A lysine on a helix, with its long hydrocarbon stem and charged tip, marks this site on an ACT domain-containing protein from Vibrio. The binder is an antibody Fv. All structures and effects on binding described here are a model's predictions, and none has been measured.

Target: MEKIILISEDYIGLITDITEILSKNKIKIKNIDADKINNTALIKISSDNNKYTYEILIKAGFNIIFNTEIIMVKIDDELGALAKLARKLSENNIDIRSLNIVEQDENHLILSITCSDPEKTKKLMSHMLI

Starting design: VH: QVQLQQSGPELVRPGASVKMSCKASGYSINQQTMHWVKQRPGQALEWIGMIFALTDEITLNQKFRGKATLNVDKSSNTAYMQLSSLTSEDSAVYYCARRDYGYLYWGQGTTLTVSS VL: DIQMTQSPASLSASVGETVTITCRASENIAKSLTWYQQKQGKSPQLLVYNAARLAEGVPSRFSGSGSGTQFSLKINSLQPEDFGGYFCQHLSLDYSTFGGGTKLEVK

Predicted starting complex, target first:
């Protein structure tokens, strides 16, 4: 899954500006999630066309991280599950760049991972991929 | 720190061509559009065009079609503009500028003098 | 394409005065209007973007306003360093246009 992260100075109307640009370019937003760290906004975006969304937002002058190597996995939510996963990747010479819990229920974790070797990670975790 | 370093002054004869450069540092030239702007002494700024290296898109002001050619060398993180068939009307300061949201971030300018 | 009409072309004022420079767009550009200061022989310096957003480090005596087709830059209580050139810019996704400029001179 492609991941778009917009980094901007936070201001009133930032989300409005983004949504209007995307709407004007006939892009349907699936998800937009804003987080603030000091005076900086981190905005995660998904749409019906993530590559085009990235291109349009870059063209508009926004600072964007676009990563096509995001790996989504589903694991059992057991004590130490994240530590076991992280250890398995490190033992295979895979450096984890990000590891996020996207969803959690009583029995499962859904994780998003970016790493140094996405193809090797996909092979190691092929049974857990979603 | 973002910086745009433009090439030095040029003195050329009418009818010649000139190629000027704009080296970007502090970011990848693929991550923002690069714009070029002309300003003759005492006159308003004129937009020449832009290049979006990510998609290979080039947009030129119609006035500069056939006059200006825009290129990017991704390996050196450098944008280029070539001006052809030079006349005295081409004597100006030429700026490169990176687009941020809502504004341009400008280089220091390259002075071109076309004299016979 | 969109035309930007900036006025006045020149303006004389004294230190301590308040001045206003205007730009008019030939069609609705929402808030896509930017103001720059340009000193003789220098590249433009950002003052205001998105019609009213003050750039970092710009003194609060500068303010921008407007939307649609009518925009203004206001400078309260002029300082000696405020004299020079001023330009508006419309920056769309695919192109840019500039106003004709305003030369602000000491009276």
């Amino acid at each position: 899954m492609e991941k778009i992260i917009l980094i901007s100075e936070d201001y009133i109307g930032l989300i409005t500006d983004i949504t209007e640009i995307l709407s004007k370019n006939k892009i349907k937003i699936k998800n937009i999630d804003a987080d603030k760290i000091n005076n900086t906004a981190l905005i995660k975006i998904s749409s019906d066309n993530n590559k085009y969304t990235y291109e349009i937002l870059i063209k508009a002058g926004f600072n964007i991280i676009f990563n096509t190597e995001i790996i989504m996995v589903k694991i059992d939510d057991e004590l130490g599950a994240l530590a076991k996963l992280a250890r398995k990747l490190s033992e295979n010479n895979i450096d984890i760049r990000s590891l996020n819990i996207v969803e959690q229920d009583e029995n499962h974790l859904i994780l998003s991972i970016t790493c140094s070797d996405p193809e090797k990670t996909k092979k190691l975790m092929s049974h857990m991929l979603i | 720190q973002v910086q745009l370093q433009q090439s030095g002054p040029e003195l050329v004869r009418p009818g010649a061509s000139v190629k000027m450069s704009c080296k970007a540092s502090g970011y990848s030239i693929n991550q923002q559009t690069m714009h070029w702007v002309k300003q003759r002494p005492g006159q308003a700024l004129e937009w020449i065009g832009m290049i979006f290296a990510l998609t290979d898109e080039i947009t030129l002001n119609q006035k500069f079609r056939g006059k200006a050619t825009l290129n990017v060398d991704k390996s050196s993180n450098t944008a280029y503009m070539q001006l052809s068939s030079l006349t005295s009307e081409d004597s100006a300061v030429y700026y490169c500028a990176r687009r941020d949201y809502g504004y341009l971030y400008w280089g220091q300018g390259t002075t071109l003098t076309v004299s016979s | 394409d969109i035309q930007m009409t900036q006025s006045p072309a020149s303006l004389s004022a004294s230190v301590g005065e308040t001045v206003t420079i205007t730009c008019r767009a030939s069609e609705n550009i929402a808030k896509s209007l930017t103001w720059y200061q340009q000193k003789q022989g220098k590249s433009p310096q950002l003052l205001v973007y998105n019609a009213a957003r003050l750039a970092e480090g710009v003194p609060s005596r500068f303010s921008g306003s407007g939307s649609g087709t009518q925009f203004s830059l206001k400078i309260n209580s002029l300082q000696p360093e405020d004299f020079g050139g001023y330009f508006c810019q419309h920056l769309s996704l695919d192109y840019s246009t500039f106003g004709g400029g305003t030369k602000l001179e000491v009276k």

Binder residues are labelled HC (heavy chain) or LC (light chain) and numbered sequentially along each chain. Unlabelled residues, such as that lysine, K59, belong to the target. Each candidate is compared with the template, the best design so far.

Q: How does the starting design fare with HC Q32D, HC T55I and HC R99L?

A: Predicted affinity is far lower. In the template, HC Q32 and HC R99 hydrogen-bond to the backbones of F62 and A60, while HC T55 rests against E55. Aspartate and leucine cannot donate such side-chain bonds, which may matter, but the candidate has no reliable pose to check.

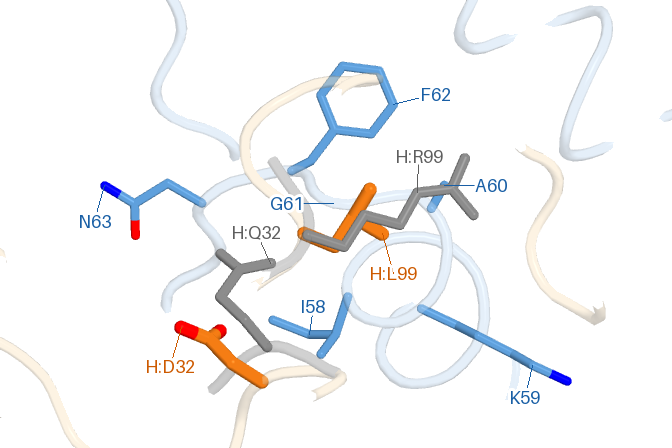
HC Q32D and HC R99L are overlaid on the template's pose near A60, G61 and F62, with old side chains gray, new ones orange and target residues blue. The close-ups each come from a single predicted structure, whose polar contacts are dashed; the text follows the consensus of the predictions, so the two can differ.

Q: What happens with HC F52M, HC L54M and LC L93I?

A: This candidate underperforms badly in silico. HC F52 and HC L54, in CDR-H2, normally cover the helix at Y54, E55, I58 and K59, and LC L93 lies against K59 and A60. The replacements are all hydrophobic, so shape may count, although no dependable pose emerges.

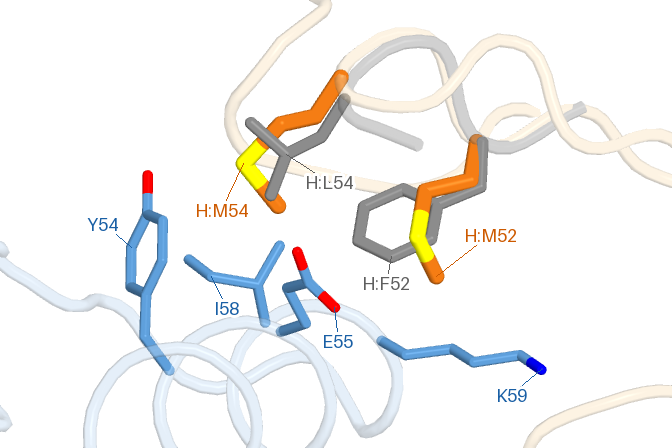
HC F52M and HC L54M are overlaid on the template's pose beside Y54, E55, I58 and K59.

Q: What do HC R99V and LC D94E do?

A: Predicted affinity decreases. Valine loses the hydrogen bond from HC R99 to the A60 backbone and only grazes the target. LC E94 keeps aspartate's charge but not its salt bridge to K59, suggesting that reach matters. HC T33 also slips off K59 and HC F52 off E55, though LC L93 gains a backbone hydrogen bond to K59.

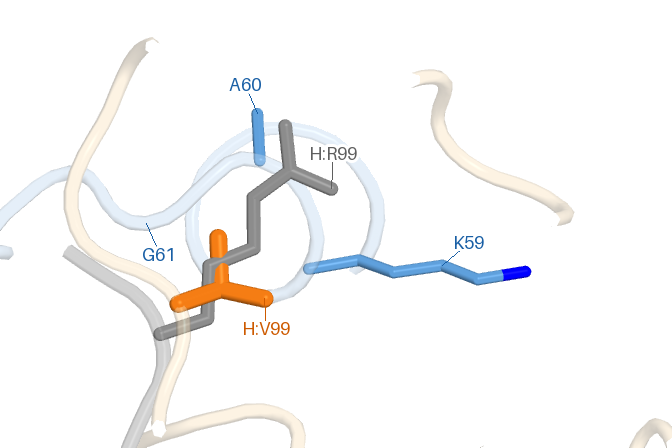
HC R99V is shown with K59, A60 and G61.

Q: How about HC L54S, LC R53V and LC L93F?

A: The result is far inferior by the score, with no trustworthy pose. Shortening HC L54 and LC R53 could remove packing on the Y54 helix and on Y11, respectively. A phenylalanine replacing LC L93 might crowd K59 and A60.

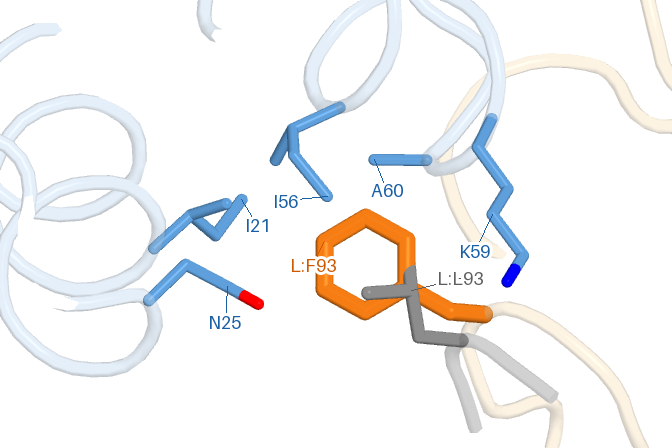
LC L93F is overlaid on the template's pose near I56, K59 and A60.

Q: What follows from HC Q31E, HC L54N and HC D100Y?

A: Predicted affinity decreases sharply, and the binder's placement is uncertain. HC Q31 only brushed I58, and HC D100 only brushed A60 and G61. Putting polar asparagine where HC L54 packed on Y54 and E55 is one possible cause, though the added charge or bulk could also contribute.

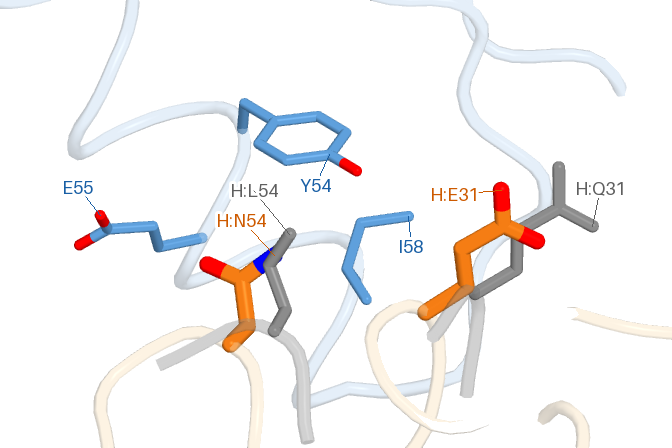
HC L54N and HC Q31E are shown with Y54, E55 and I58.

Q: What is the effect of HC T55V and HC G102R?

A: Predicted affinity is higher, and this candidate becomes the template. HC V55 packs on E55 as threonine did. In CDR-H3, arginine replaces a glycine that had no steady contact and forms a salt bridge with D17. HC Y101 shifts from D17 to hydrogen-bond and pack with Y11, LC Y49 gains a hydrogen bond to E9, and HC Q32 leaves G61. The new charge pair plausibly helps, but neither substitution is tested alone.

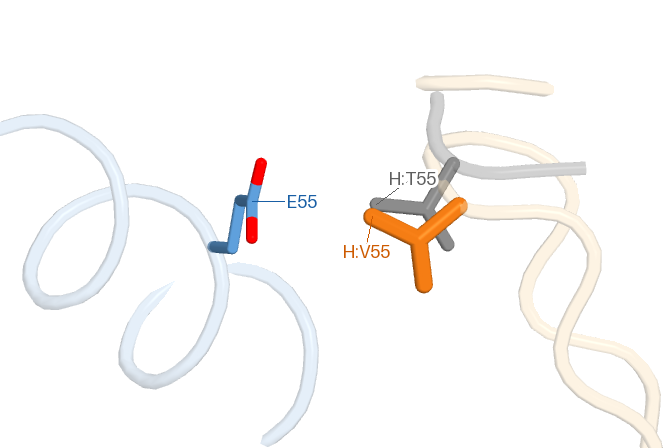
HC T55V is shown beside E55.

Q: Where do HC L54V and HC D100S lead?

A: The candidate underperforms in silico. HC V54 only skims Y54 and E55, where leucine packed, and HC S100 is as marginal at G61 as aspartate was. Valine is probably too short to cover the helix.

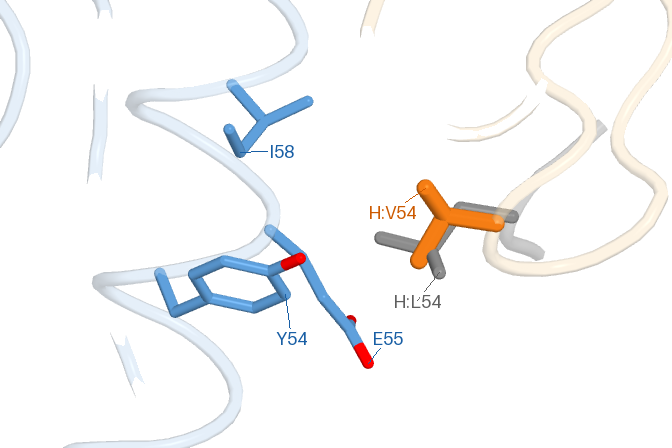
HC L54V is shown with Y54, E55 and I58.

Q: How do HC F52Y and HC Y101N compare with the template?

A: Predicted affinity is lower. HC Y52 preserves the ring's packing and adds a hydrogen bond to the E55 backbone. HC N101 keeps its main-chain bond to G61 but loses tyrosine's contacts with Y11 and F62. Losing that ring likely outweighs the added bond.

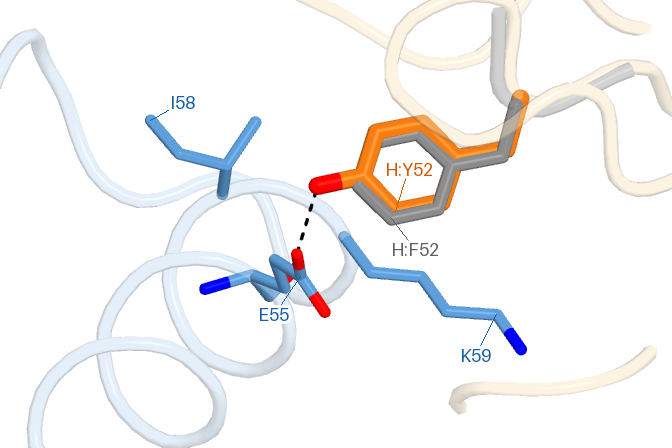
HC F52Y is shown against E55, I58 and K59.

Q: What comes of HC Y101H with LC Y49L?

A: This pair is inferior by the score. HC H101 retains G61 and F62 and hydrogen-bonds to S8, but loses Y11. At the framework position, LC L49 gives up tyrosine's hydrogen bond and packing with E9. HC L54 gains contact with I58, apparently too little to compensate.

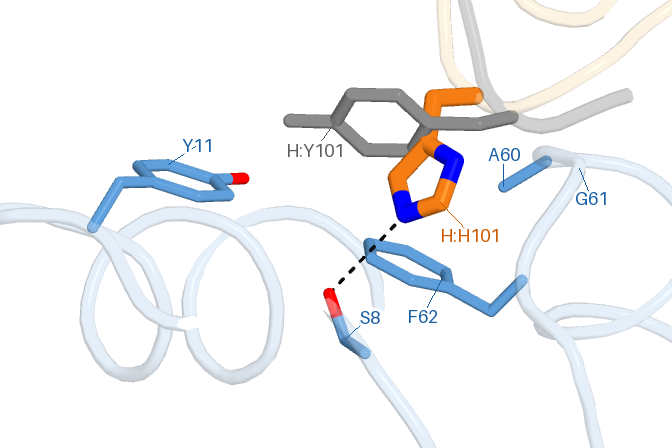
HC Y101H is shown with S8, Y11, G61 and F62.

Q: What about HC Q32A, HC Y101H and LC D94N?

A: This candidate outperforms the template in silico and replaces it. With LC Y49 present, HC H101 hydrogen-bonds to both S8 and Y11 and packs on Y11, G61 and F62, so histidine's fit seems to depend on context. LC N94, similar in length to aspartate, holds K59 by a hydrogen bond instead of a salt bridge. HC A32 grazes I58, where glutamine had ceased making steady contacts. HC R102 switches its salt bridge from D17 to E9, and HC R99 loses packing on G61. No single substitution can be credited.

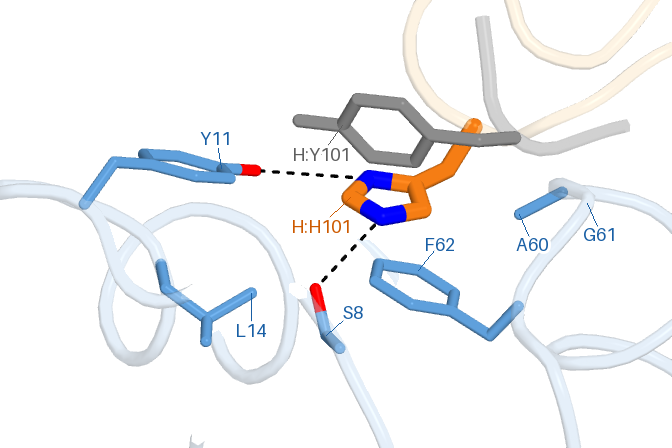
HC Y101H is shown among S8, Y11, L14, G61 and F62.

Q: What results from HC Q31L, HC F52W and HC D100Y?

A: Predicted affinity is much lower, and no convincing pose is found. HC Q31 hydrogen-bonds to Y54 in the current template, which leucine's side chain cannot do. Tryptophan may be too large for the place HC F52 occupies on the helix, and tyrosine adds bulk where HC D100 hardly met the target.

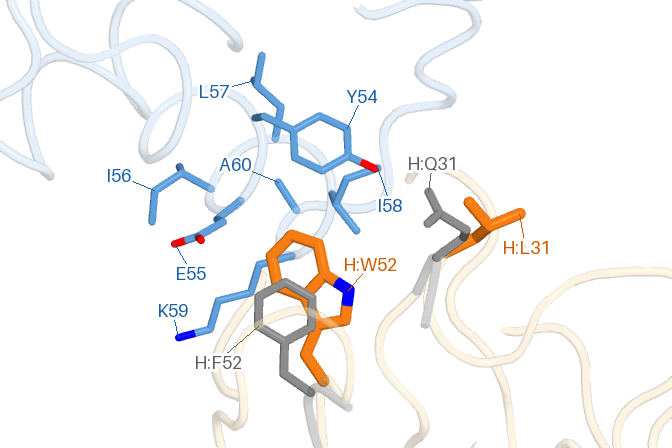
HC F52W and HC Q31L are overlaid on the template's pose near Y54, E55, I58 and K59.

Q: How does the design respond to HC L54S and HC E57N?

A: It underperforms by a wide margin in silico. The pose is unresolved, but serine would offer little of leucine's packing on Y54 and E55, and neutral asparagine cannot reproduce the salt bridge from HC E57 to K59.

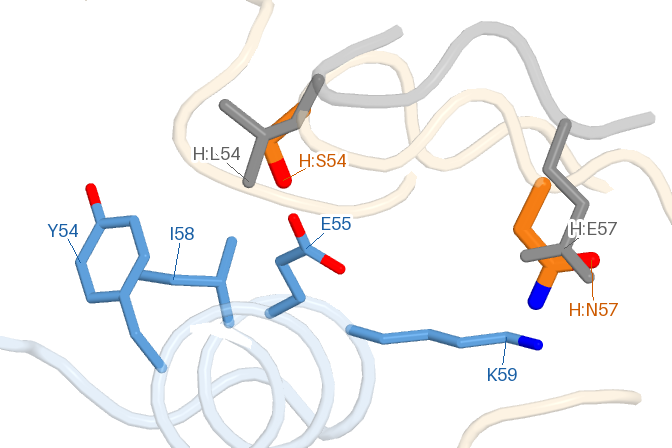
HC L54S and HC E57N are overlaid on the template's pose near Y54, E55 and K59.

Q: What happens with HC Q31W and HC H101N?

A: Predicted affinity decreases greatly. HC W31 trades the Y54 hydrogen bond for packing on I58 and F66, and HC L54 also loses Y54. HC N101 again keeps only the main-chain bond to G61, while HC R102 returns from E9 to D17. New packing by HC R99 on G61 and LC L93 on I56 seems insufficient to offset these losses.

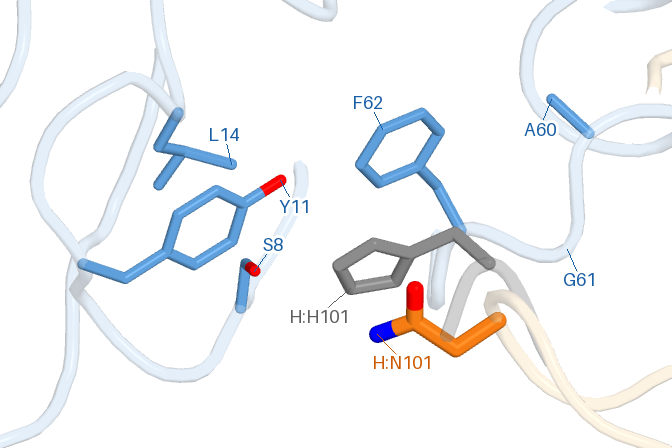
HC H101N is shown with S8, Y11, G61 and F62.

Q: And HC F52W, HC R102G and LC Y49L?

A: The candidate is far inferior by the score and has no credible pose. Glycine and leucine remove the groups with which HC R102 and LC Y49 bond to E9, while tryptophan may again crowd the helix.

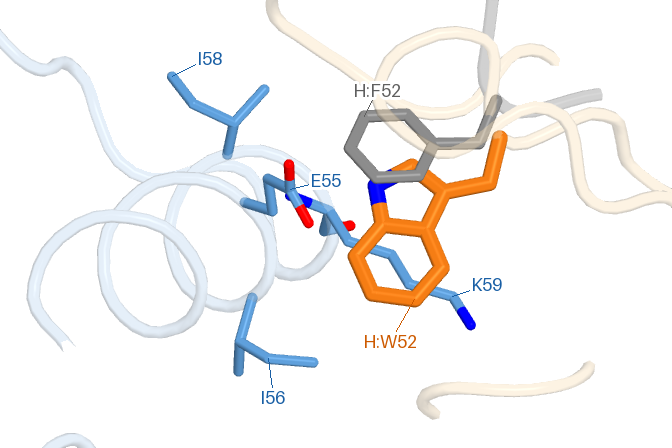
HC F52W is overlaid on the template's pose beside E55, I58 and K59.

The best design overall carries HC Q32A, HC T55V, HC Y101H, HC G102R and LC D94N. Its predicted affinity is far higher than the starting design's, and its interface is modelled with moderate confidence.

Final design: VH: QVQLQQSGPELVRPGASVKMSCKASGYSINQATMHWVKQRPGQALEWIGMIFALVDEITLNQKFRGKATLNVDKSSNTAYMQLSSLTSEDSAVYYCARRDHRYLYWGQGTTLTVSS VL: DIQMTQSPASLSASVGETVTITCRASENIAKSLTWYQQKQGKSPQLLVYNAARLAEGVPSRFSGSGSGTQFSLKINSLQPEDFGGYFCQHLSLNYSTFGGGTKLEVK

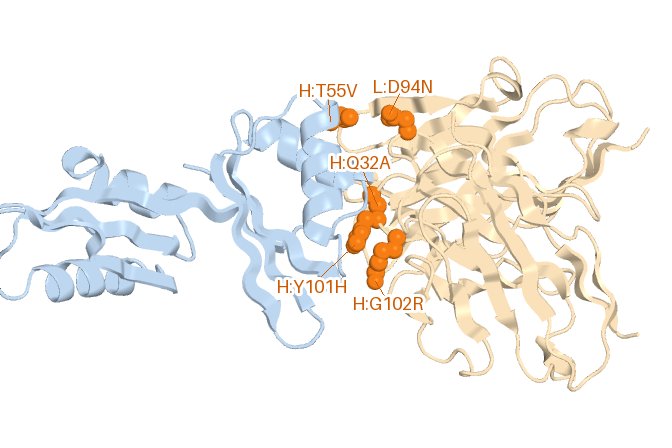
The whole final complex is shown with the target pale blue, the binder pale orange and side chains that differ from the start as orange spheres.

The predictions favor surrounding K59, with HC T33, HC F52 and LC L93 packing against it, acidic HC E57 at its tip, and a short hydrogen-bond acceptor at LC 94. Along the helix, they favor phenylalanine at HC 52, leucine at HC 54 and glutamine at HC 31, with HC R99 bonding to the A60 backbone. Near Y11 and F62, they favor a ring that can hydrogen-bond at HC 101. Acidic E9 is met by HC R102, LC R53 and LC Y49.

Changes to avoid, judging only from combined substitutions, include small or polar residues at HC 54, tryptophan at HC 52, aliphatic residues at HC 99, tyrosine at HC 100, asparagine at HC 101 and leucine at LC 49.